# Side-chain changes in a nanobody against a DUF4160 protein

The target was a DUF4160 domain-containing protein from Bacteroidales.

Target sequence: MPTIFEIFGLRFFFFADDHKPIHVHVTKGGDDIKIAIEPKIELVYNHGMKVKDVKRALKLAEMYKKEIVEVWYKYHDE

Starting nanobody, numbered sequentially along the chain: QLQLQESGPGLVKPSETLSLTCTVSGGSISGRYYVWSWIRQPPGKGLEWIGHIHFGTVRIYNPSLKNRVTISVDTSKNQFSLKLSSVTAADTAVYYCARDNMKKPDEYSRGQGTLVTVSS

Here is the predicted structure of the unmutated complex.
Amino acid sequence: MPTIFEIFGLRFFFFADDHKPIHVHVTKGGDDIKIAIEPKIELVYNHGMKVKDVKRALKLAEMYKKEIVEVWYKYHDE
Amino acid sequence: QLQLQESGPGLVKPSETLSLTCTVSGGSISGRYYVWSWIRQPPGKGLEWIGHIHFGTVRIYNPSLKNRVTISVDTSKNQFSLKLSSVTAADTAVYYCARDNMKKPDEYSRGQGTLVTVSS
């Protein structure tokens, strides 16, 4: 599972076989969320992550949207 | 065996720039799926991620530091470096460089660390 970054205990990663639309998975402890990156930043599901951490993860996804997309394309280069 | 070695001044004056180099041996810095990181541990505290560079081109920095941090790569010397500007005593820490592998996430290598003290 390629890690993009880890900030405030929130690990942003994608699965090696992930498909478009571009999204990222975020874990903290045993909790996880999925965030859609395109066409807009949007929470897809939340498995137990606290609201404060979900809000922080969404903010980080917005902040690093360009970098997340660039890493995704370079990892999956056609 | 891959080895990562941090080098640079152990003492830096406040307001100056902290500059460290990580020298990579036993492997190439040019690996496509490698992520090269700087991490630090202030005395008595946990590890703090500073930033990393994916594929030699995509830089992601800790938001609390991003206005002061530059990470760069010199492929000809098989090195990557950290510059942290405008340092204060709060930047005193053991600094580590590390390599992650995006294709093999259990492959993680970290240097021994180097203490940098910010003091007059």

Every structure and every verdict on binding here came from computation rather than measurement.

## Tyr33Asn/Tyr61His/Pro105Val

In the starting binder, Tyr33 lay against target Tyr75, the Tyr61 backbone hydrogen-bonded to target Tyr64, and Pro105 grazed target Met1. The predicted binding call for changing all three was a loss. No reliable pose emerged, though asparagine may have been a poor substitute for a ring beside target Tyr75.

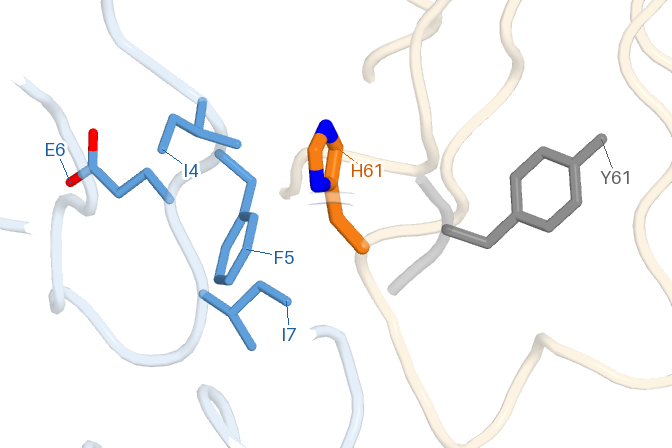
Tyr61His is overlaid on the earlier pose near target Phe5 and Ile7, with the old side chain gray, the new one orange and target residues blue. Only one of the repeated predictions is pictured each time, with dashes for its possible hydrogen bonds; the text follows the consensus of the predictions, so the two can differ.

## Val58Ala/Ile60Met/Lys103Pro

Binder Val58 rested on the target helix at Glu67, Glu70, Val71 and Lys74. Binder Ile60 met target Phe5, Tyr64 and Glu67, while binder Lys103 touched target Tyr75. All told, the variant was predicted to bind more weakly. Its placement was uncertain, but alanine may have covered too little of the helix.

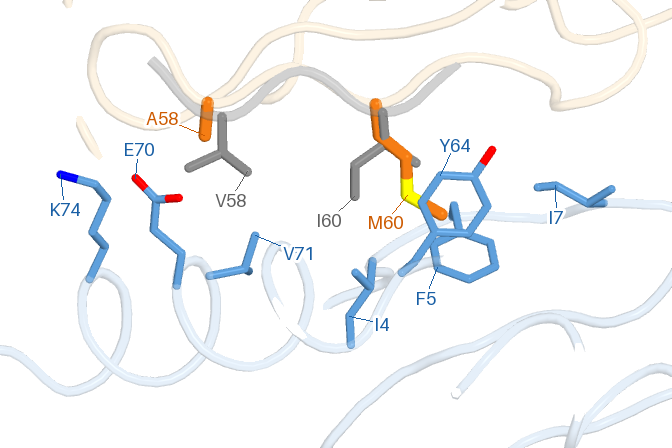
Ile60Met and Val58Ala are overlaid on the earlier pose near target Phe5, Tyr64 and Val71.

## Tyr33Ser/Ile60Leu/Tyr61His

Binder Tyr33 had contacted target Tyr75, and binder Ile60 and Tyr61 both reached target Tyr64. With these changes, predicted affinity fell. The complex could not be modelled reliably, so the lost ring at position 33 was only one possible cause.

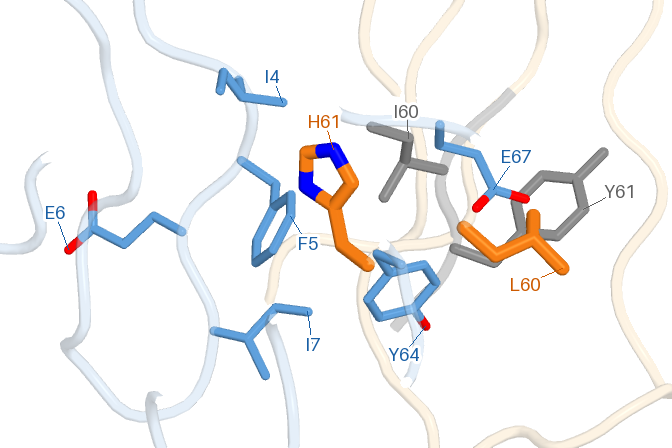
Tyr61His and Ile60Leu are overlaid on the earlier pose near target Phe5, Tyr64 and Glu67.

## Arg32Tyr/His52Pro/Tyr61Ile

Binder Arg32 formed a salt bridge with target Asp77 and a hydrogen bond to the target's Lys74 backbone. Binder His52 and Tyr61 met target Phe5 and Tyr64, respectively. Built from the running best, this variant was the weaker predicted binder. It had no dependable pose; charge loss or a proline-distorted strand could have contributed.

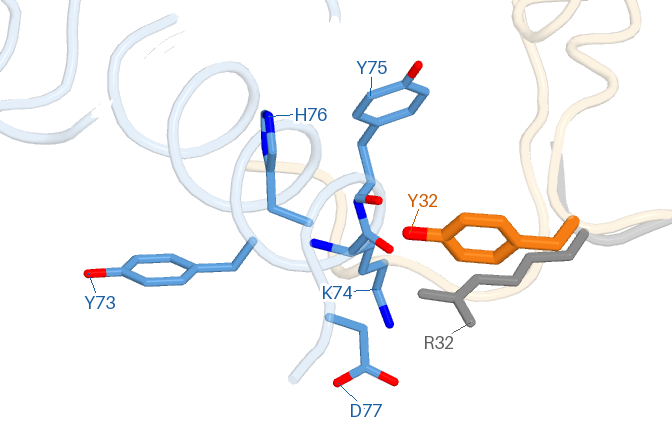
Arg32Tyr is overlaid on the earlier pose near target Lys74 and Asp77.

## His54Phe/Phe55Tyr/Pro105Tyr

Binder His54 touched target Ile4 and Val71, hydrogen-bonding to the former's backbone. Binder Phe55 lay against target Val71, Lys74 and Tyr75, and binder Pro105 brushed target Met1. The computed binding call was a loss. With no trustworthy structure, the cost could not be traced to any one change.

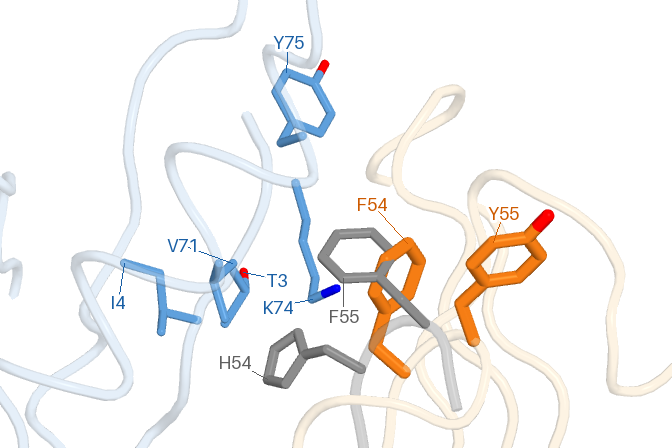
His54Phe and Phe55Tyr are overlaid on the earlier pose near target Ile4, Val71 and Tyr75.

## Arg32Pro/Met102Asp/Pro105Leu

Binder Met102 contacted target Pro2, Val71 and Tyr75, while binder Arg32 paired with target Asp77 and binder Pro105 skimmed target Met1. Overall, the variant was expected to bind more weakly. Its contacts were unresolved, but a carboxylate on that largely nonpolar patch would plausibly be costly.

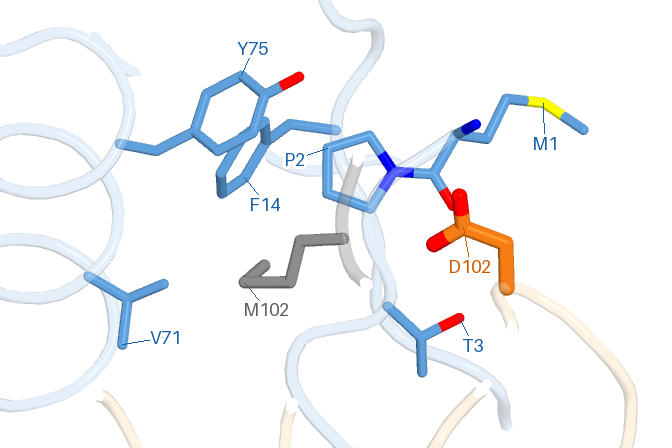
Met102Asp is overlaid on the earlier pose near target Pro2, Val71 and Tyr75.

## Tyr33Arg/Val58Lys

Positive side chains replaced binder Tyr33, beside target Tyr75, and binder Val58, on the target helix. Modelled affinity fell, and no pose was convincing. Despite nearby target Glu67 and Glu70, position 58 may have depended more on compact shape than on charge.

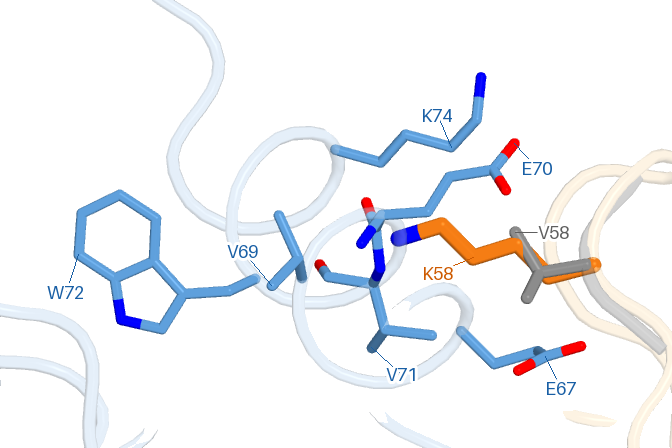
Val58Lys is overlaid on the earlier pose near target Glu67, Glu70 and Val71.

## Arg32Phe/Thr57Gln/Met102Trp

In the binder, Arg32 had paired with target Asp77, Thr57 had scarcely reached target Lys74, and Met102 had covered target Pro2, Val71 and Tyr75. Compared with the running best, this variant was the weaker predicted binder. Its geometry was uncertain; the missing charge and tryptophan's bulk were both possible causes.

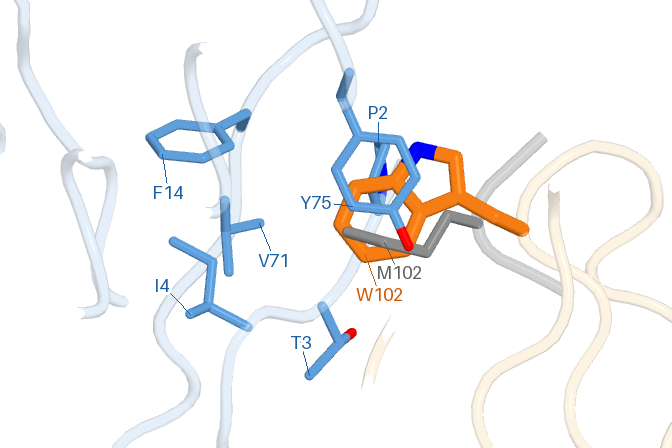
Met102Trp is shown near target Pro2, Phe14 and Tyr75.

## Phe55Ile/Ile60Tyr

Binder Phe55 had lain on target Val71, Lys74 and Tyr75, and binder Ile60 on target Phe5, Tyr64 and Glu67. The predicted verdict on binding was a loss. No firm pose resulted, but removing one ring and adding another may have spoiled the fit.

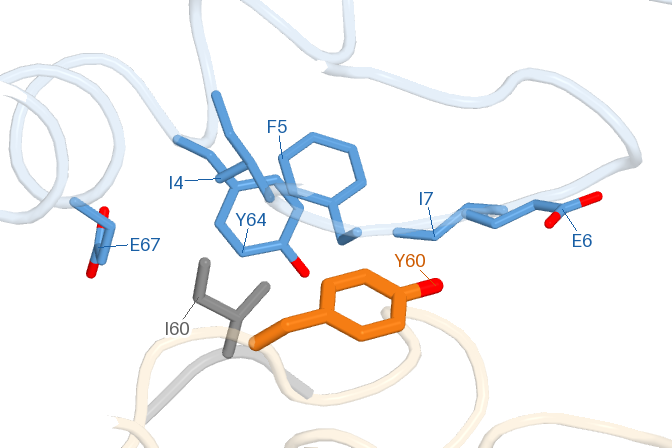
Ile60Tyr is overlaid on the earlier pose near target Phe5 and Tyr64.

## Val58Tyr/Tyr61Trp/Pro105Lys

In the binder, Val58 had sat on the target helix, Tyr61 had bonded to target Tyr64, and Pro105 had grazed target Met1. All told, weaker binding was predicted. The larger side chains may have crowded the interface, though no reliable model showed this.

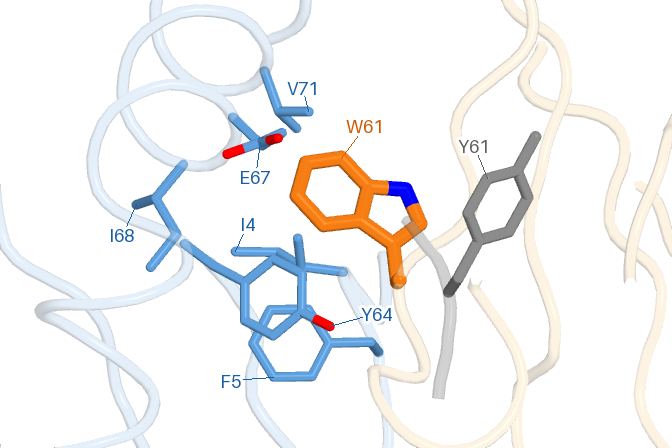
Tyr61Trp is shown with target Phe5, Tyr64 and Glu67.

## Arg32Phe/Tyr61Phe

Binder Arg32 had engaged target Lys74 and Asp77, and the binder's Tyr61 backbone had bonded to target Tyr64. With both changed to phenylalanine, computed affinity fell and the pose was uncertain. Since a backbone bond needs no tyrosine hydroxyl, losing arginine seemed the likelier cause.

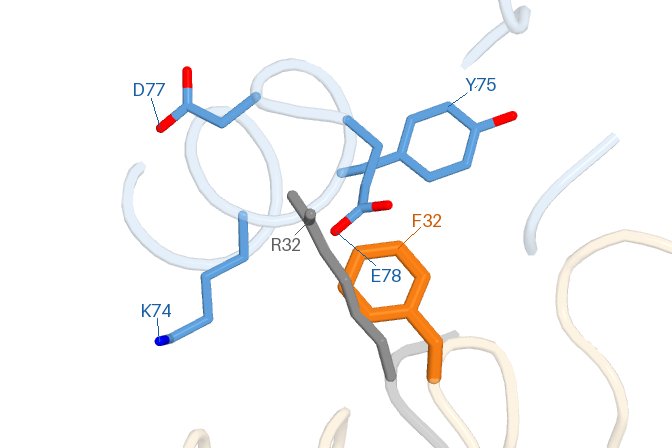
Arg32Phe is shown near target Lys74 and Asp77.

## Gly31Asn/Tyr33Asn/Val58Ile

In the binder, Gly31 had no lasting contact, Tyr33 touched target Tyr75, and Val58 touched the target helix. Built from the running best, still the starting design, this variant was predicted to be weaker. It could not be placed reliably, but removing the ring at position 33 was again a suspect.

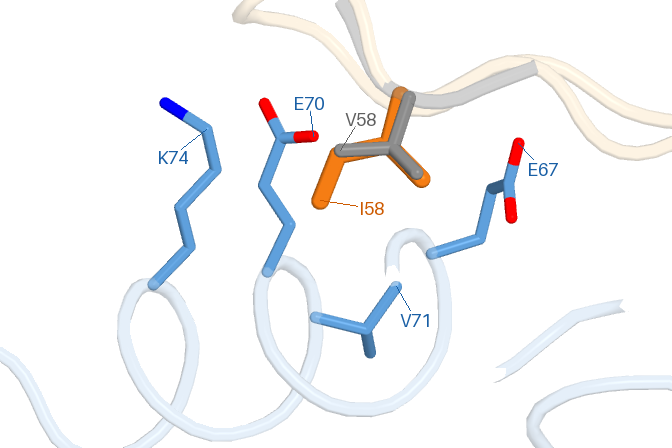
Val58Ile is overlaid on the earlier pose near target Glu67, Glu70, Val71 and Lys74.

## Arg32Lys/Tyr33Phe/His54Phe

Binder Arg32 had engaged target Lys74 and Asp77, binder Tyr33 had met target Tyr75, and binder His54 had touched target Ile4 and Val71. The predicted binding call was a large gain, and this became the running best.

Binder Lys32 kept the salt bridge, and both phenylalanines kept their predecessors' packing partners. The hydrogen bonds to the target's Lys74 and Ile4 backbones disappeared, as did binder Met102's contact with target Val71. More hydrophobic rings may have suited this surface, although no change was isolated, and His54Phe had earlier appeared in a losing combination.

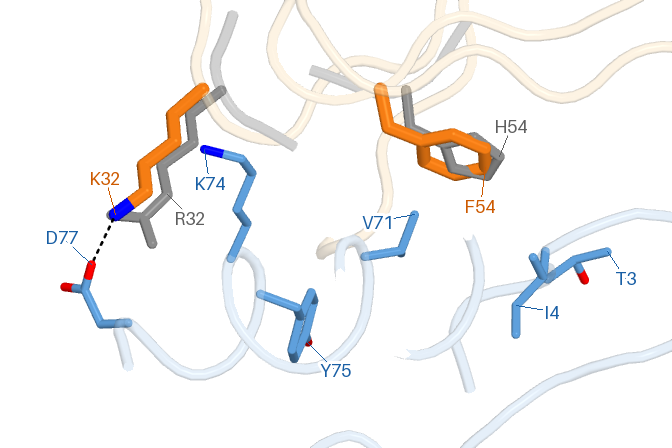
His54Phe and Arg32Lys are shown near target Ile4, Val71 and Asp77.

## Phe33Met/His52Val/Met102Asn

In the binder, Phe33 had touched target Tyr75, His52 had met target Phe5, and Met102 had covered target Pro2 and Tyr75. Overall, the variant was predicted to bind far more weakly.

Binder Met33 held no steady contact, and Val52 only brushed target Ile4 and Phe5. Binder Asn102 kept both partners and hydrogen-bonded to target Tyr75, which lost binder Lys103 but gained binder Phe54. These and new framework contacts apparently failed to replace the lost ring packing.

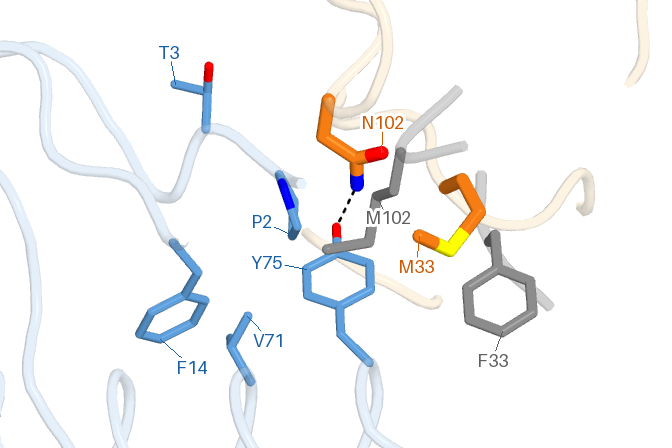
Met102Asn and Phe33Met are shown near target Pro2 and Tyr75.

## Phe33Met/Phe54Leu/Phe55Tyr

These binder phenylalanines had together covered target Ile4, Val71, Lys74 and Tyr75. With their replacement, predicted affinity fell sharply.

Binder Met33 still reached target Tyr75, but Leu54 merely grazed target Thr3 and Ile4, and binder Tyr55 retained only target Lys74. The salt bridge to target Asp77 and some neighbouring packing also went. New contacts from binder His52, Thr57 and Ile60 seemingly could not offset a loosened aromatic cluster.

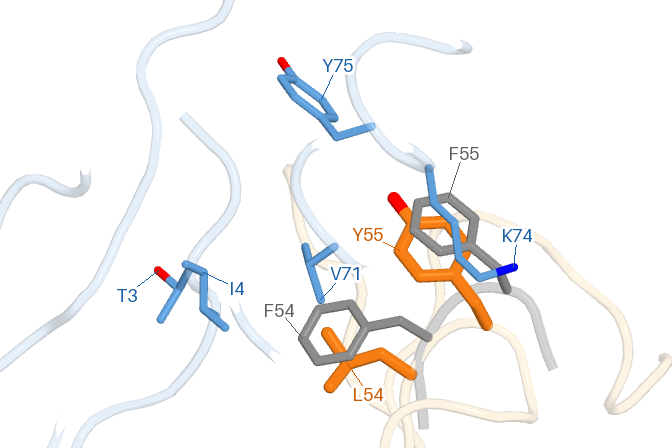
Phe55Tyr and Phe54Leu are shown near target Ile4, Val71 and Lys74.

## Lys32Arg/Phe33Tyr/Tyr34Asp

Binder Lys32, paired with target Asp77, and binder Phe33, on target Tyr75, reverted to their starting identities. Binder Tyr34 had no steady contact. Built from the running best, this variant was the stronger predicted binder and replaced it.

Binder Arg32 traded the salt bridge for a hydrogen bond to the target's Lys74 backbone, and binder Tyr33 stayed on target Tyr75. Binder His52 gained a hydrogen bond to the target's Ile4 backbone. These bonds may have helped, while any effect of binder Asp34, also without steady contact, was presumably indirect. Only His54Phe and Tyr34Asp now differed from the start, which suggested that Phe54 mattered.

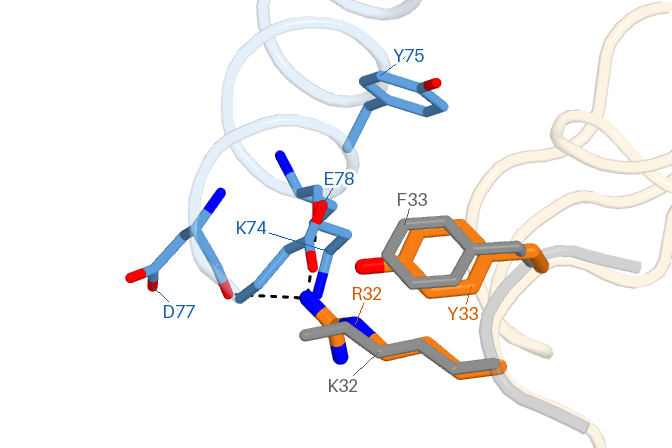
Lys32Arg and Phe33Tyr are shown near target Lys74, Tyr75 and Asp77.

## Tyr33Phe/Asp100Ser

Binder Tyr33 had rested on target Tyr75, while binder Asp100 made no persistent contact. The computed binding call was a gain, and both changes were carried forward. Binder Phe33 kept the same partner, Ser100 found none, and Arg32 now lay against target Asp77. These small differences did not clearly explain the gain.

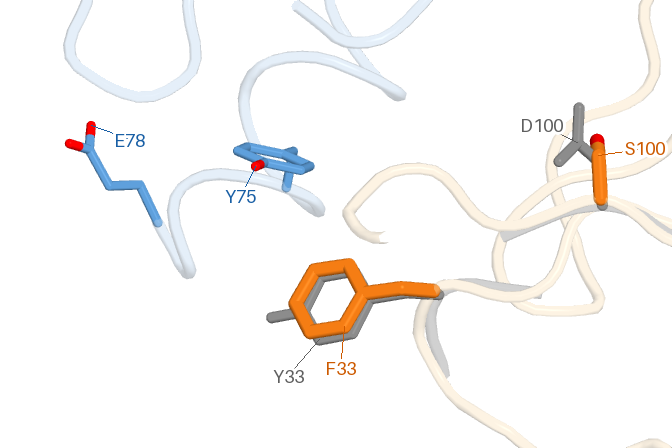
Tyr33Phe and Asp100Ser are shown with target Tyr75 and Glu78.

## Phe33Val/Phe54Thr/Val58Met

Binder Phe33 had touched target Tyr75, binder Phe54 had covered target Ile4 and Val71, and binder Val58 had sat on the helix. All told, the variant was predicted to bind far more weakly. No credible pose emerged, perhaps because small branched side chains could not fill the space of two rings.

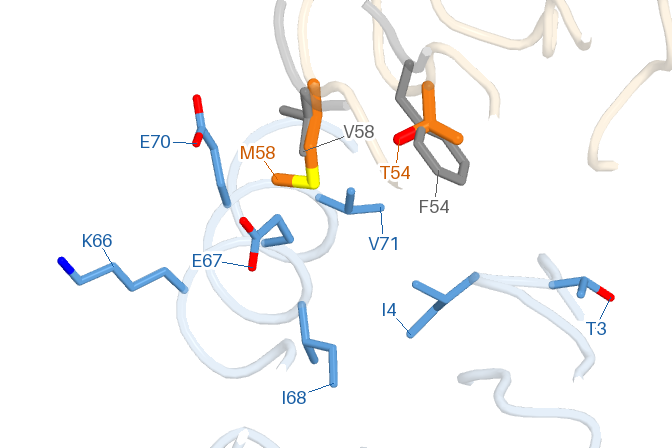
Val58Met and Phe54Thr are overlaid on the earlier pose near target Ile4, Glu67 and Val71.

## What the target wants from a binder

The best design carried Tyr33Phe/Tyr34Asp/His54Phe/Asp100Ser. It had a confidently modelled interface and far better predicted binding than the start.

Final sequence: QLQLQESGPGLVKPSETLSLTCTVSGGSISGRFDVWSWIRQPPGKGLEWIGHIFFGTVRIYNPSLKNRVTISVDTSKNQFSLKLSSVTAADTAVYYCARSNMKKPDEYSRGQGTLVTVSS

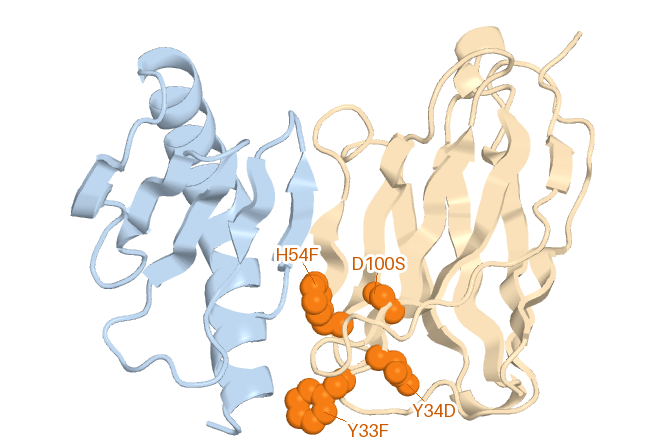
The final complex shows the target in pale blue, the binder in pale orange and the side chains that differ from the start as orange spheres.

The predictions favored hydrophobic cover over the target's Ile4 and Phe5 strand and its Val71 and Tyr75 helix face. On the binder, this meant phenylalanine at 54 and 55, an aromatic ring at 33, compact Val58 and Ile60, and flexible, nonpolar Met102. Binder Trp49, Pro63 and Lys103 added packing around them.

The favored polar contacts came from a positive residue at binder position 32 near target Asp77, from binder His52 to the target's Ile4 backbone, and from the binder's Tyr61 backbone to target Tyr64. Binder Asp34 and Ser100 accompanied gains without steady contacts of their own.

The predictions disfavored variants that removed the rings at binder positions 33, 52, 54 or 55, added a hydroxyl at 55, neutralized 32, reshaped 58 or 60, or made 102 polar or bulky. Because every variant combined changes, each single-position preference remained an inference.